User: How can a binder grip a site where prolines, valines and aromatic rings lie among charged side chains and exposed loop backbone? The target is N-(5'-phosphoribosyl)anthranilate isomerase from Phycisphaerae, and the design is a 77-residue minibinder.

Target: MTKIKICGCQTPADIQHAAACDVDFVGMVLVPGTIRFVPPNQRPDLVKTARDCNVTLVAVLRNNPKPSTADESRSWYPGDMVQWHGQEDTSWSHVETRPSIRAVAGRHGLLEHANFPCSHVLVDHQNPGSGQPFDWPSLHEVPRPERWLLAGGLNAGNVAEAIRMLQPWGVDVSSGVESAPGVKCADRMMSFADAVRAADASS

Starting binder: PRSETGYTRAELEEIVRFYAFGVMADAAYYLRNIASGDDDDDDDSDADGPVDPEIFAEQFAQALRDFAEALEELRRL

This is the structural model for those sequences.
Amino acid sequence: MTKIKICGCQTPADIQHAAACDVDFVGMVLVPGTIRFVPPNQRPDLVKTARDCNVTLVAVLRNNPKPSTADESRSWYPGDMVQWHGQEDTSWSHVETRPSIRAVAGRHGLLEHANFPCSHVLVDHQNPGSGQPFDWPSLHEVPRPERWLLAGGLNAGNVAEAIRMLQPWGVDVSSGVESAPGVKCADRMMSFADAVRAADASS
Amino acid sequence: PRSETGYTRAELEEIVRFYAFGVMADAAYYLRNIASGDDDDDDDSDADGPVDPEIFAEQFAQALRDFAEALEELRRL
Repeated sequence: MTKIKICGCQTPADIQHAAACDVDFVGMVLVPGTIRFVPPNQRPDLVKTARDCNVTLVAVLRNNPKPSTADESRSWYPGDMVQWHGQEDTSWSHVETRPSIRAVAGRHGLLEHANFPCSHVLVDHQNPGSGQPFDWPSLHEVPRPERWLLAGGLNAGNVAEAIRMLQPWGVDVSSGVESAPGVKCADRMMSFADAVRAADASS
Repeated sequence: PRSETGYTRAELEEIVRFYAFGVMADAAYYLRNIASGDDDDDDDSDADGPVDPEIFAEQFAQALRDFAEALEELRRL
């Protein structure tokens, strides 16, 4: 069954709604100065809620400072997993011991980061947020690791086609399940999850 | 005894640790990424668009106030 990640969750309700859809991962953005950023005072509640709902919480980073030790990394960036979405280099493997997601941009990013030490790879498509069809065939030409997620502009209307074409290990969605930038919509989360499961059932 | 917000001392100490580490990481983020003038890459799936220094300033100022209030409450217990 295709794994589901809902990124950009900001409130306990967001996580609870995602969990009600039986998704596998929720993302908590720790990149300050962005609209989905979760400030420090809200993080204890999200950690507790994800644990209570038995959903994996991913601390989403983009060029955040690298801590000195693994304990410091867990303190600075709470969560069950870490996602690197910037220009983080392999030296992070010296201080991060949790399962990790390396986000990459399209086929070029896959080739550039082929040997990055991580447990999962997230492939962002080259047309994020455009509403245009993805050039999914371009990904057939490049080897992908077993545990890879397809991201970039997915929604309930296009995810079934992406699954049929690429058969990703998982799919990632953020704005495609929002009613406005940074505002998650429970109905759109359910519609997205239903579309993924319908595609799996027809294969 | 409990704080004005209903936390035991132990609970408030844990909350204060979360705030302290978060504030420290975010201040370091500012020095690395905002004071240097670097912009973030766009990513619909997992991260927001570019970092906005005005949004950062508002978020960080509020985090500092929250941290100061939690420390003061802990001191009174």

Model: It has to cover nonpolar surface without stranding polar groups. This design uses two helices and the acidic loop between them. Every structure and binding outcome here is predicted from a modeled interface, not measured.

User: How do D48I and I55L look for binding?

Model: Promising: predicted binding improves. The binder's loop gives up Asp48's salt bridge to target Arg36, and Ile48 nestles against target Val29, Val31, Thr34, Val60, Arg62 and His85. This valine-rich patch plausibly suits a hydrocarbon side chain. On the binder's second helix, Leu55 reaches beyond target Gly33 to Thr34 and Ile35. Both replacements enter the parent sequence, the best design so far.

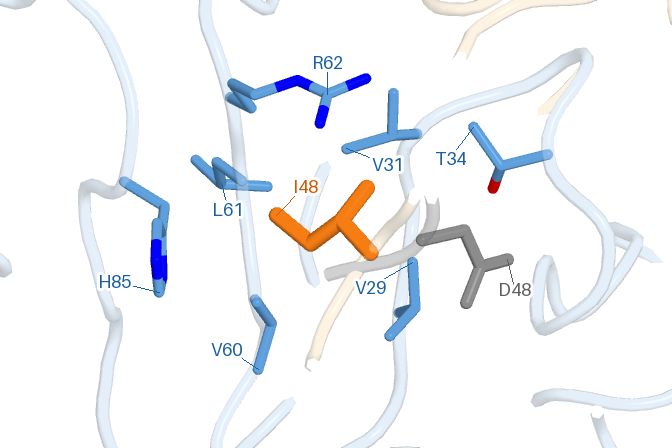
D48I beside target Val29, Val31, Val60 and His85, with the old side chain gray, the new orange and target residues blue. The close-ups each come from a single predicted structure, whose polar contacts are dashed; a bond that most other predictions lack is treated as absent in the text.

User: Are D52Y and F56L good or bad news for binding?

Model: Bad news, in the prediction, so the parent sequence stands. Binder Tyr52 keeps the backbone hydrogen bond to target Gly33 and adds Ile35, while binder Leu56 touches Gly33 as well as Pro32. Binder Asn33 loses its hydrogen bond to target Asn63, but these contacts do not clearly explain the decline.

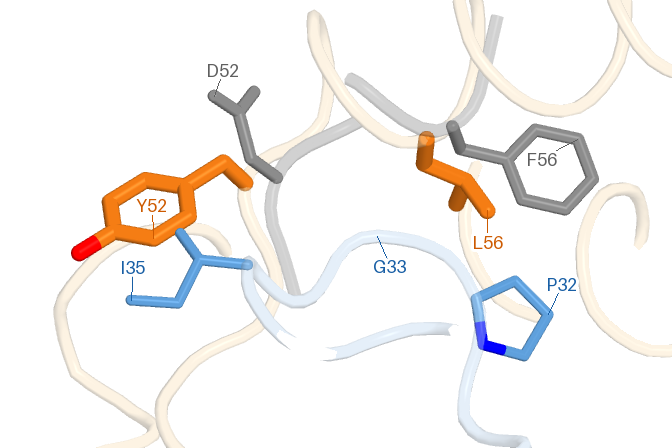
D52Y and F56L near target Pro32, Gly33 and Ile35.

User: Do F21L and Y29F compromise recognition of the target?

Model: No, predicted recognition is about the same, and the pair is set aside. On the binder's first helix, Leu21 still meets target Ser75 and Trp76. Binder Phe29 retains target Val31, Pro32, Asn64 and Pro65 and adds Asn63, suggesting that the tyrosine hydroxyl is dispensable.

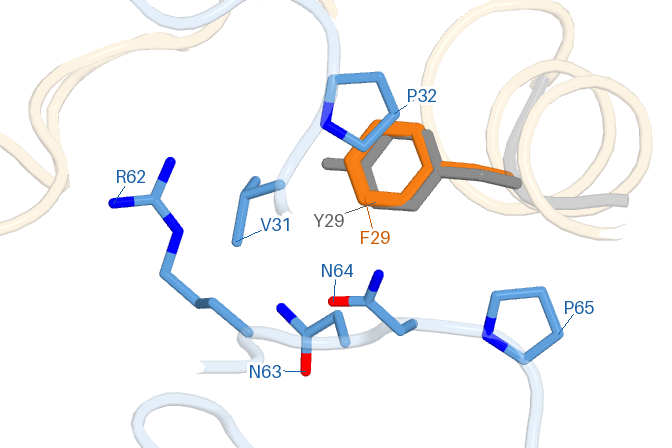
Y29F among target Val31, Pro32, Asn63, Asn64 and Pro65.

User: How does D26M look together with Y29F?

Model: Promising: modeled binding improves, and both join the parent sequence. On the binder's first helix, Met26 trades aspartate's salt bridge with target Arg43 for contact with Pro40, keeping Pro32 and Phe37. A flexible nonpolar chain may suit those rings. Binder Phe29 keeps tyrosine's partners, so methionine seems the likelier contributor, though it is not tested alone.

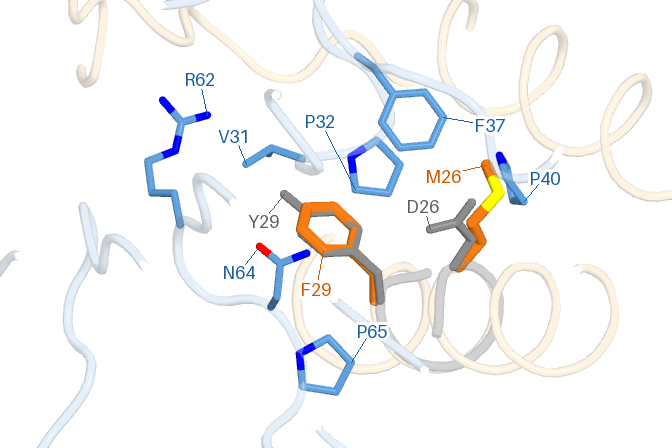
D26M and Y29F with target Pro32, Phe37, Pro40 and Pro65.

User: What is the news for A28P with R32K?

Model: Neither good nor bad for predicted binding, so neither stays. Binder Pro28 rests on target Pro65 as alanine does. Binder Lys32 keeps arginine's hydrogen bond to the backbone of target Asn63 and adds one to Asn64, without evident benefit.

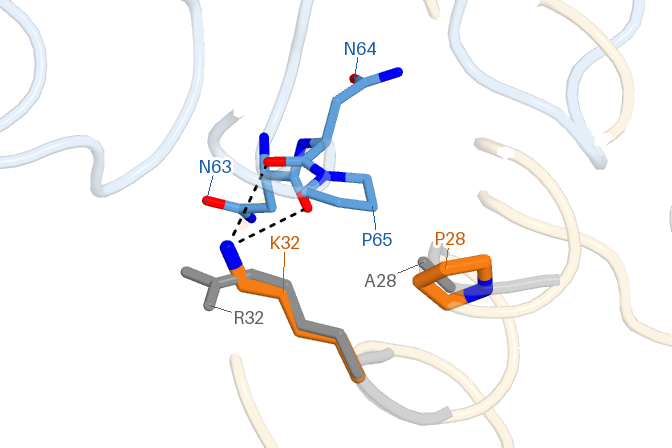
A28P and R32K beside target Asn63, Asn64 and Pro65.

User: Do A47E and A63M compromise recognition?

Model: Yes, predicted recognition suffers, and both are dropped. Binder Glu47 keeps target Cys7 and gains His85, a Lys5 salt bridge and a Gln83 hydrogen bond, but approaches the negative Asp172. On the binder's second helix, Met63 stays on target Pro40, which binder Tyr19 and Met26 no longer touch. Charge repulsion or crowding could be responsible.

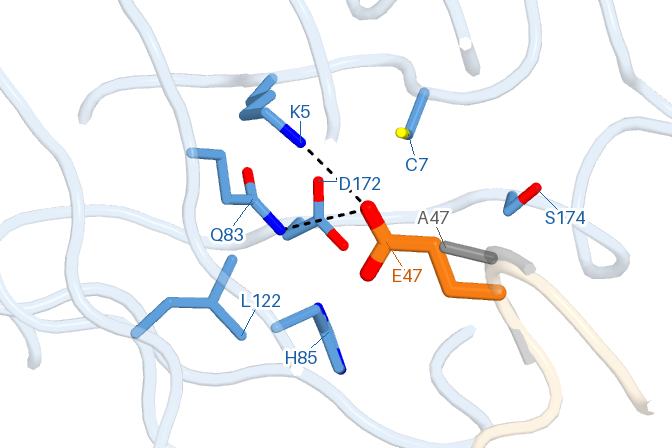
A47E among target Lys5, Cys7, Gln83, His85 and Asp172.

User: How do F21H and S45D look?

Model: Unremarkable, with computed binding essentially unchanged, so the parent sequence stands. Binder His21 retains target Ser75 and Trp76. Where binder Ser45 only grazes the target, Asp45 contacts its Pro128 and hydrogen-bonds to the Gly129 backbone. Binder Asp46 exchanges hydrogen bonds with target Arg36 and Ser175 for a salt bridge with Arg62, so gains and losses may cancel.

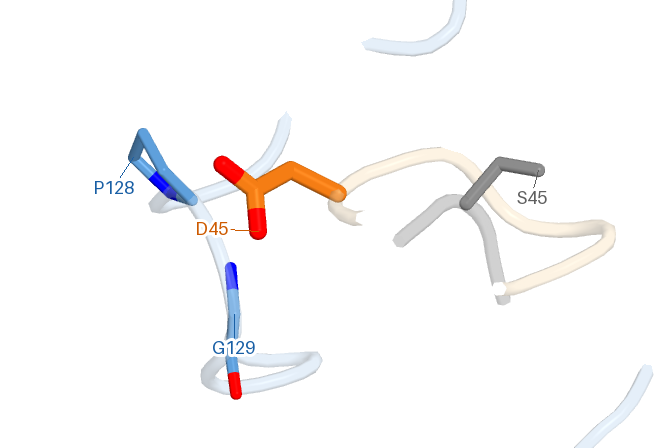
S45D near target Pro128 and Gly129, with the old binder laid onto the new pose.

User: Are I48Y and A63L good or bad news?

Model: Bad news: expected binding weakens, and neither is kept. Binder Tyr48 holds most of isoleucine's partners but loses target Val60, perhaps because the larger ring fits poorly. Binder Leu63 stays on target Pro40, and binder Tyr19 and Met26 again lose that proline. Either replacement could carry the cost.

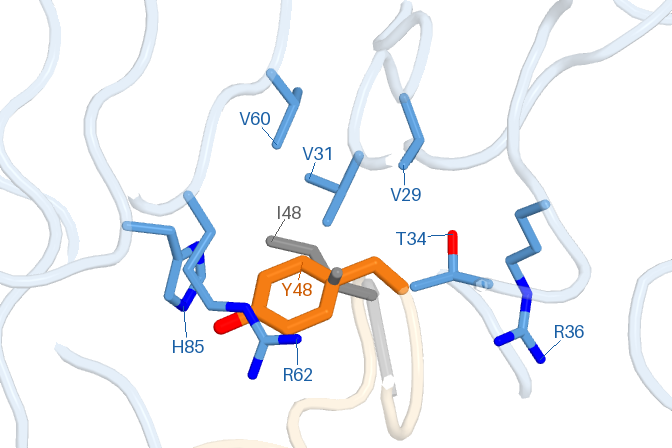
I48Y among target Val29, Val31, Val60, Arg62 and His85.

User: Do F21P and R32E compromise recognition?

Model: No, modeled recognition holds level, and the parent sequence is unchanged. Binder Pro21 still touches target Ser75 and Trp76. Binder Glu32 lies against target Pro65 in place of arginine's hydrogen bond to Asn63, which therefore appears inessential.

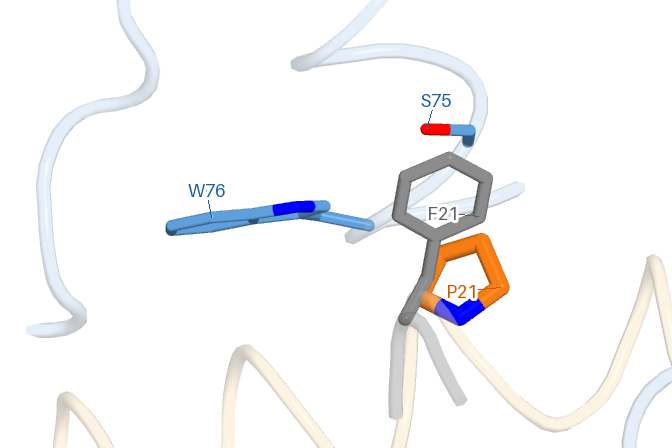
F21P beside target Ser75 and Trp76.

User: How do F29D and F56M look for binding?

Model: Poor; predicted binding deteriorates, so both are discarded. Binder Asp29 keeps target Pro32 and Pro65 but loses Val31 and Asn64, and binder Asn33 loses its hydrogen bond. A small charged group probably covers this surface less well than a ring. Binder Met56 still meets target Pro32, but its missing ring may also matter.

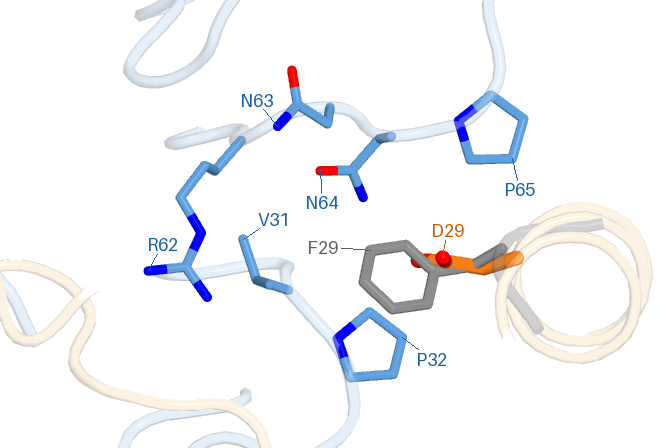
F29D with target Val31, Pro32, Asn64 and Pro65.

User: What news do R32L and L55I bring?

Model: Neither good nor bad in the prediction, so the parent sequence stays. Binder Leu32 swaps the hydrogen bond to target Asn63 for contact with Pro65. Binder Ile55 keeps target Gly33 but loses Thr34 and Ile35. Tolerance of this reversal suggests that D48I supplies most of the first step's gain.

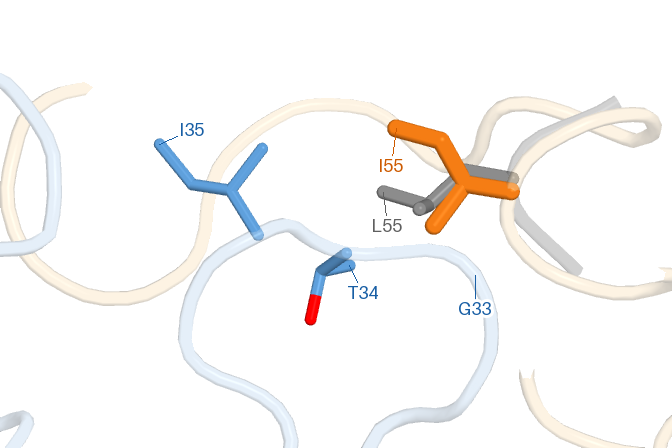
L55I beside target Gly33, Thr34 and Ile35.

User: Do F18Q, Y19L and A25V compromise recognition?

Model: No, predicted recognition improves, and all three first-helix replacements enter the parent sequence. Binder Gln18 keeps target Pro44, leaves Arg43 and Pro78, and hydrogen-bonds to the Ser75 backbone. Binder Leu19 keeps target Asn41 but, like binder Met26, loses Pro40. Binder Val25 extends from target Trp76 to Pro65 and Tyr77.

Binder Ile15, Arg17 and Met24 also gain contacts with target Asn41, Ser75 and Trp76, respectively. The helix may sit more snugly, though no single replacement can be credited. Losing Pro40 contacts is evidently not always costly.

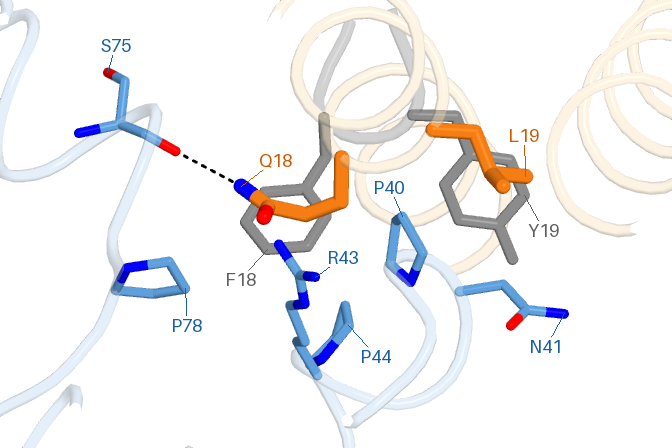
F18Q and Y19L near target Pro40, Asn41, Pro44 and Ser75.

User: How do Y7F and Q59Y look?

Model: Poor; computed binding weakens, and neither is retained. Binder Tyr7 merely brushes target Asp45, and Phe7 has no stable partner. On the binder's second helix, Tyr59 keeps target Phe37 and adds Pro39, but forfeits glutamine's hydrogen bonds to the Gly33 and Thr34 backbone, a plausible cost. Binder Ile15 also loses target Asn41, and binder Gln18 loses its hydrogen bond.

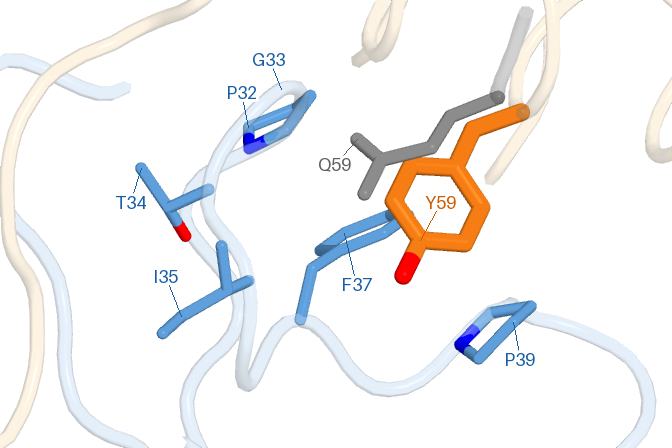
Q59Y beside target Gly33, Thr34, Phe37 and Pro39.

User: Are I15V, D42E and S45A good or bad news?

Model: Neither: predicted binding is similar, so none is adopted. Binder Val15 retains target Asn41, binder Glu42 loses a glancing contact with target Arg62, and binder Ala45 gains a backbone hydrogen bond to target Gln126. Binder Asp46 again trades hydrogen bonds for a salt bridge, suggesting that the loop has comparable alternative arrangements.

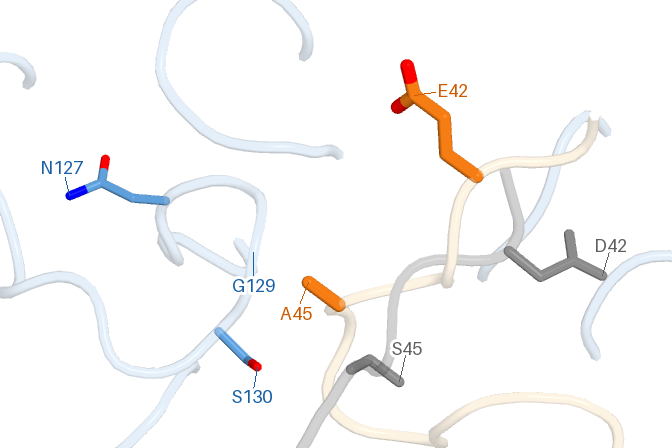
D42E and S45A near target Asn127, Gly129 and Ser130, with the old binder laid onto the new pose.

User: Do F21L and N33Q compromise recognition?

Model: No, modeled recognition is about the same, and the parent sequence stands. Binder Leu21 keeps target Ser75 but loses Trp76, while binder Gln33 only skims target Asn63. Losing asparagine's hydrogen bond is tolerated here, making it a doubtful explanation for earlier declines.

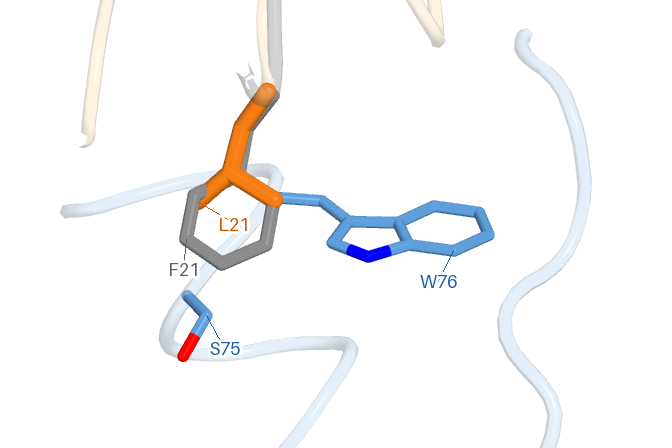
F21L beside target Ser75 and Trp76.

User: Which design is best overall?

Model: The one carrying F18Q, Y19L, A25V, D26M, Y29F, D48I and I55L. Its predicted binding is far better than the starting design's, and its interface is modeled with confidence.

Final binder: PRSETGYTRAELEEIVRQLAFGVMVMAAFYLRNIASGDDDDDDDSDAIGPVDPELFAEQFAQALRDFAEALEELRRL

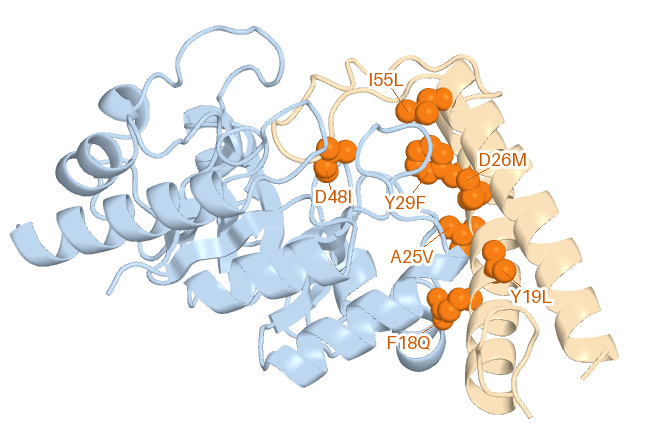
The final complex, with the target pale blue, the binder pale orange and side chains that differ from the start as orange spheres.

User: What does this target want from a binder?

Model: The predictions favor nonpolar packing flanked by hydrogen bonds to target backbone, though grouped replacements leave individual roles inferred. They favor a branched aliphatic residue at binder position 48 against target Val29, Val31 and Val60, methionine at 26 against target Pro32 and Phe37, and an aromatic ring at 29 between target Pro32 and Pro65. Binder Gln18, Leu19 and Val25 are favored together, and binder Gln59 supplies an amide for the backbone of target Gly33 and Thr34. Binder positions 21, 32 and 45 tolerate variety.

On the binder, the predictions argue for avoiding aspartate at 29, glutamate at 47, tyrosine at 48, 52 or 59, larger side chains at 63, and removal of the ring at 56.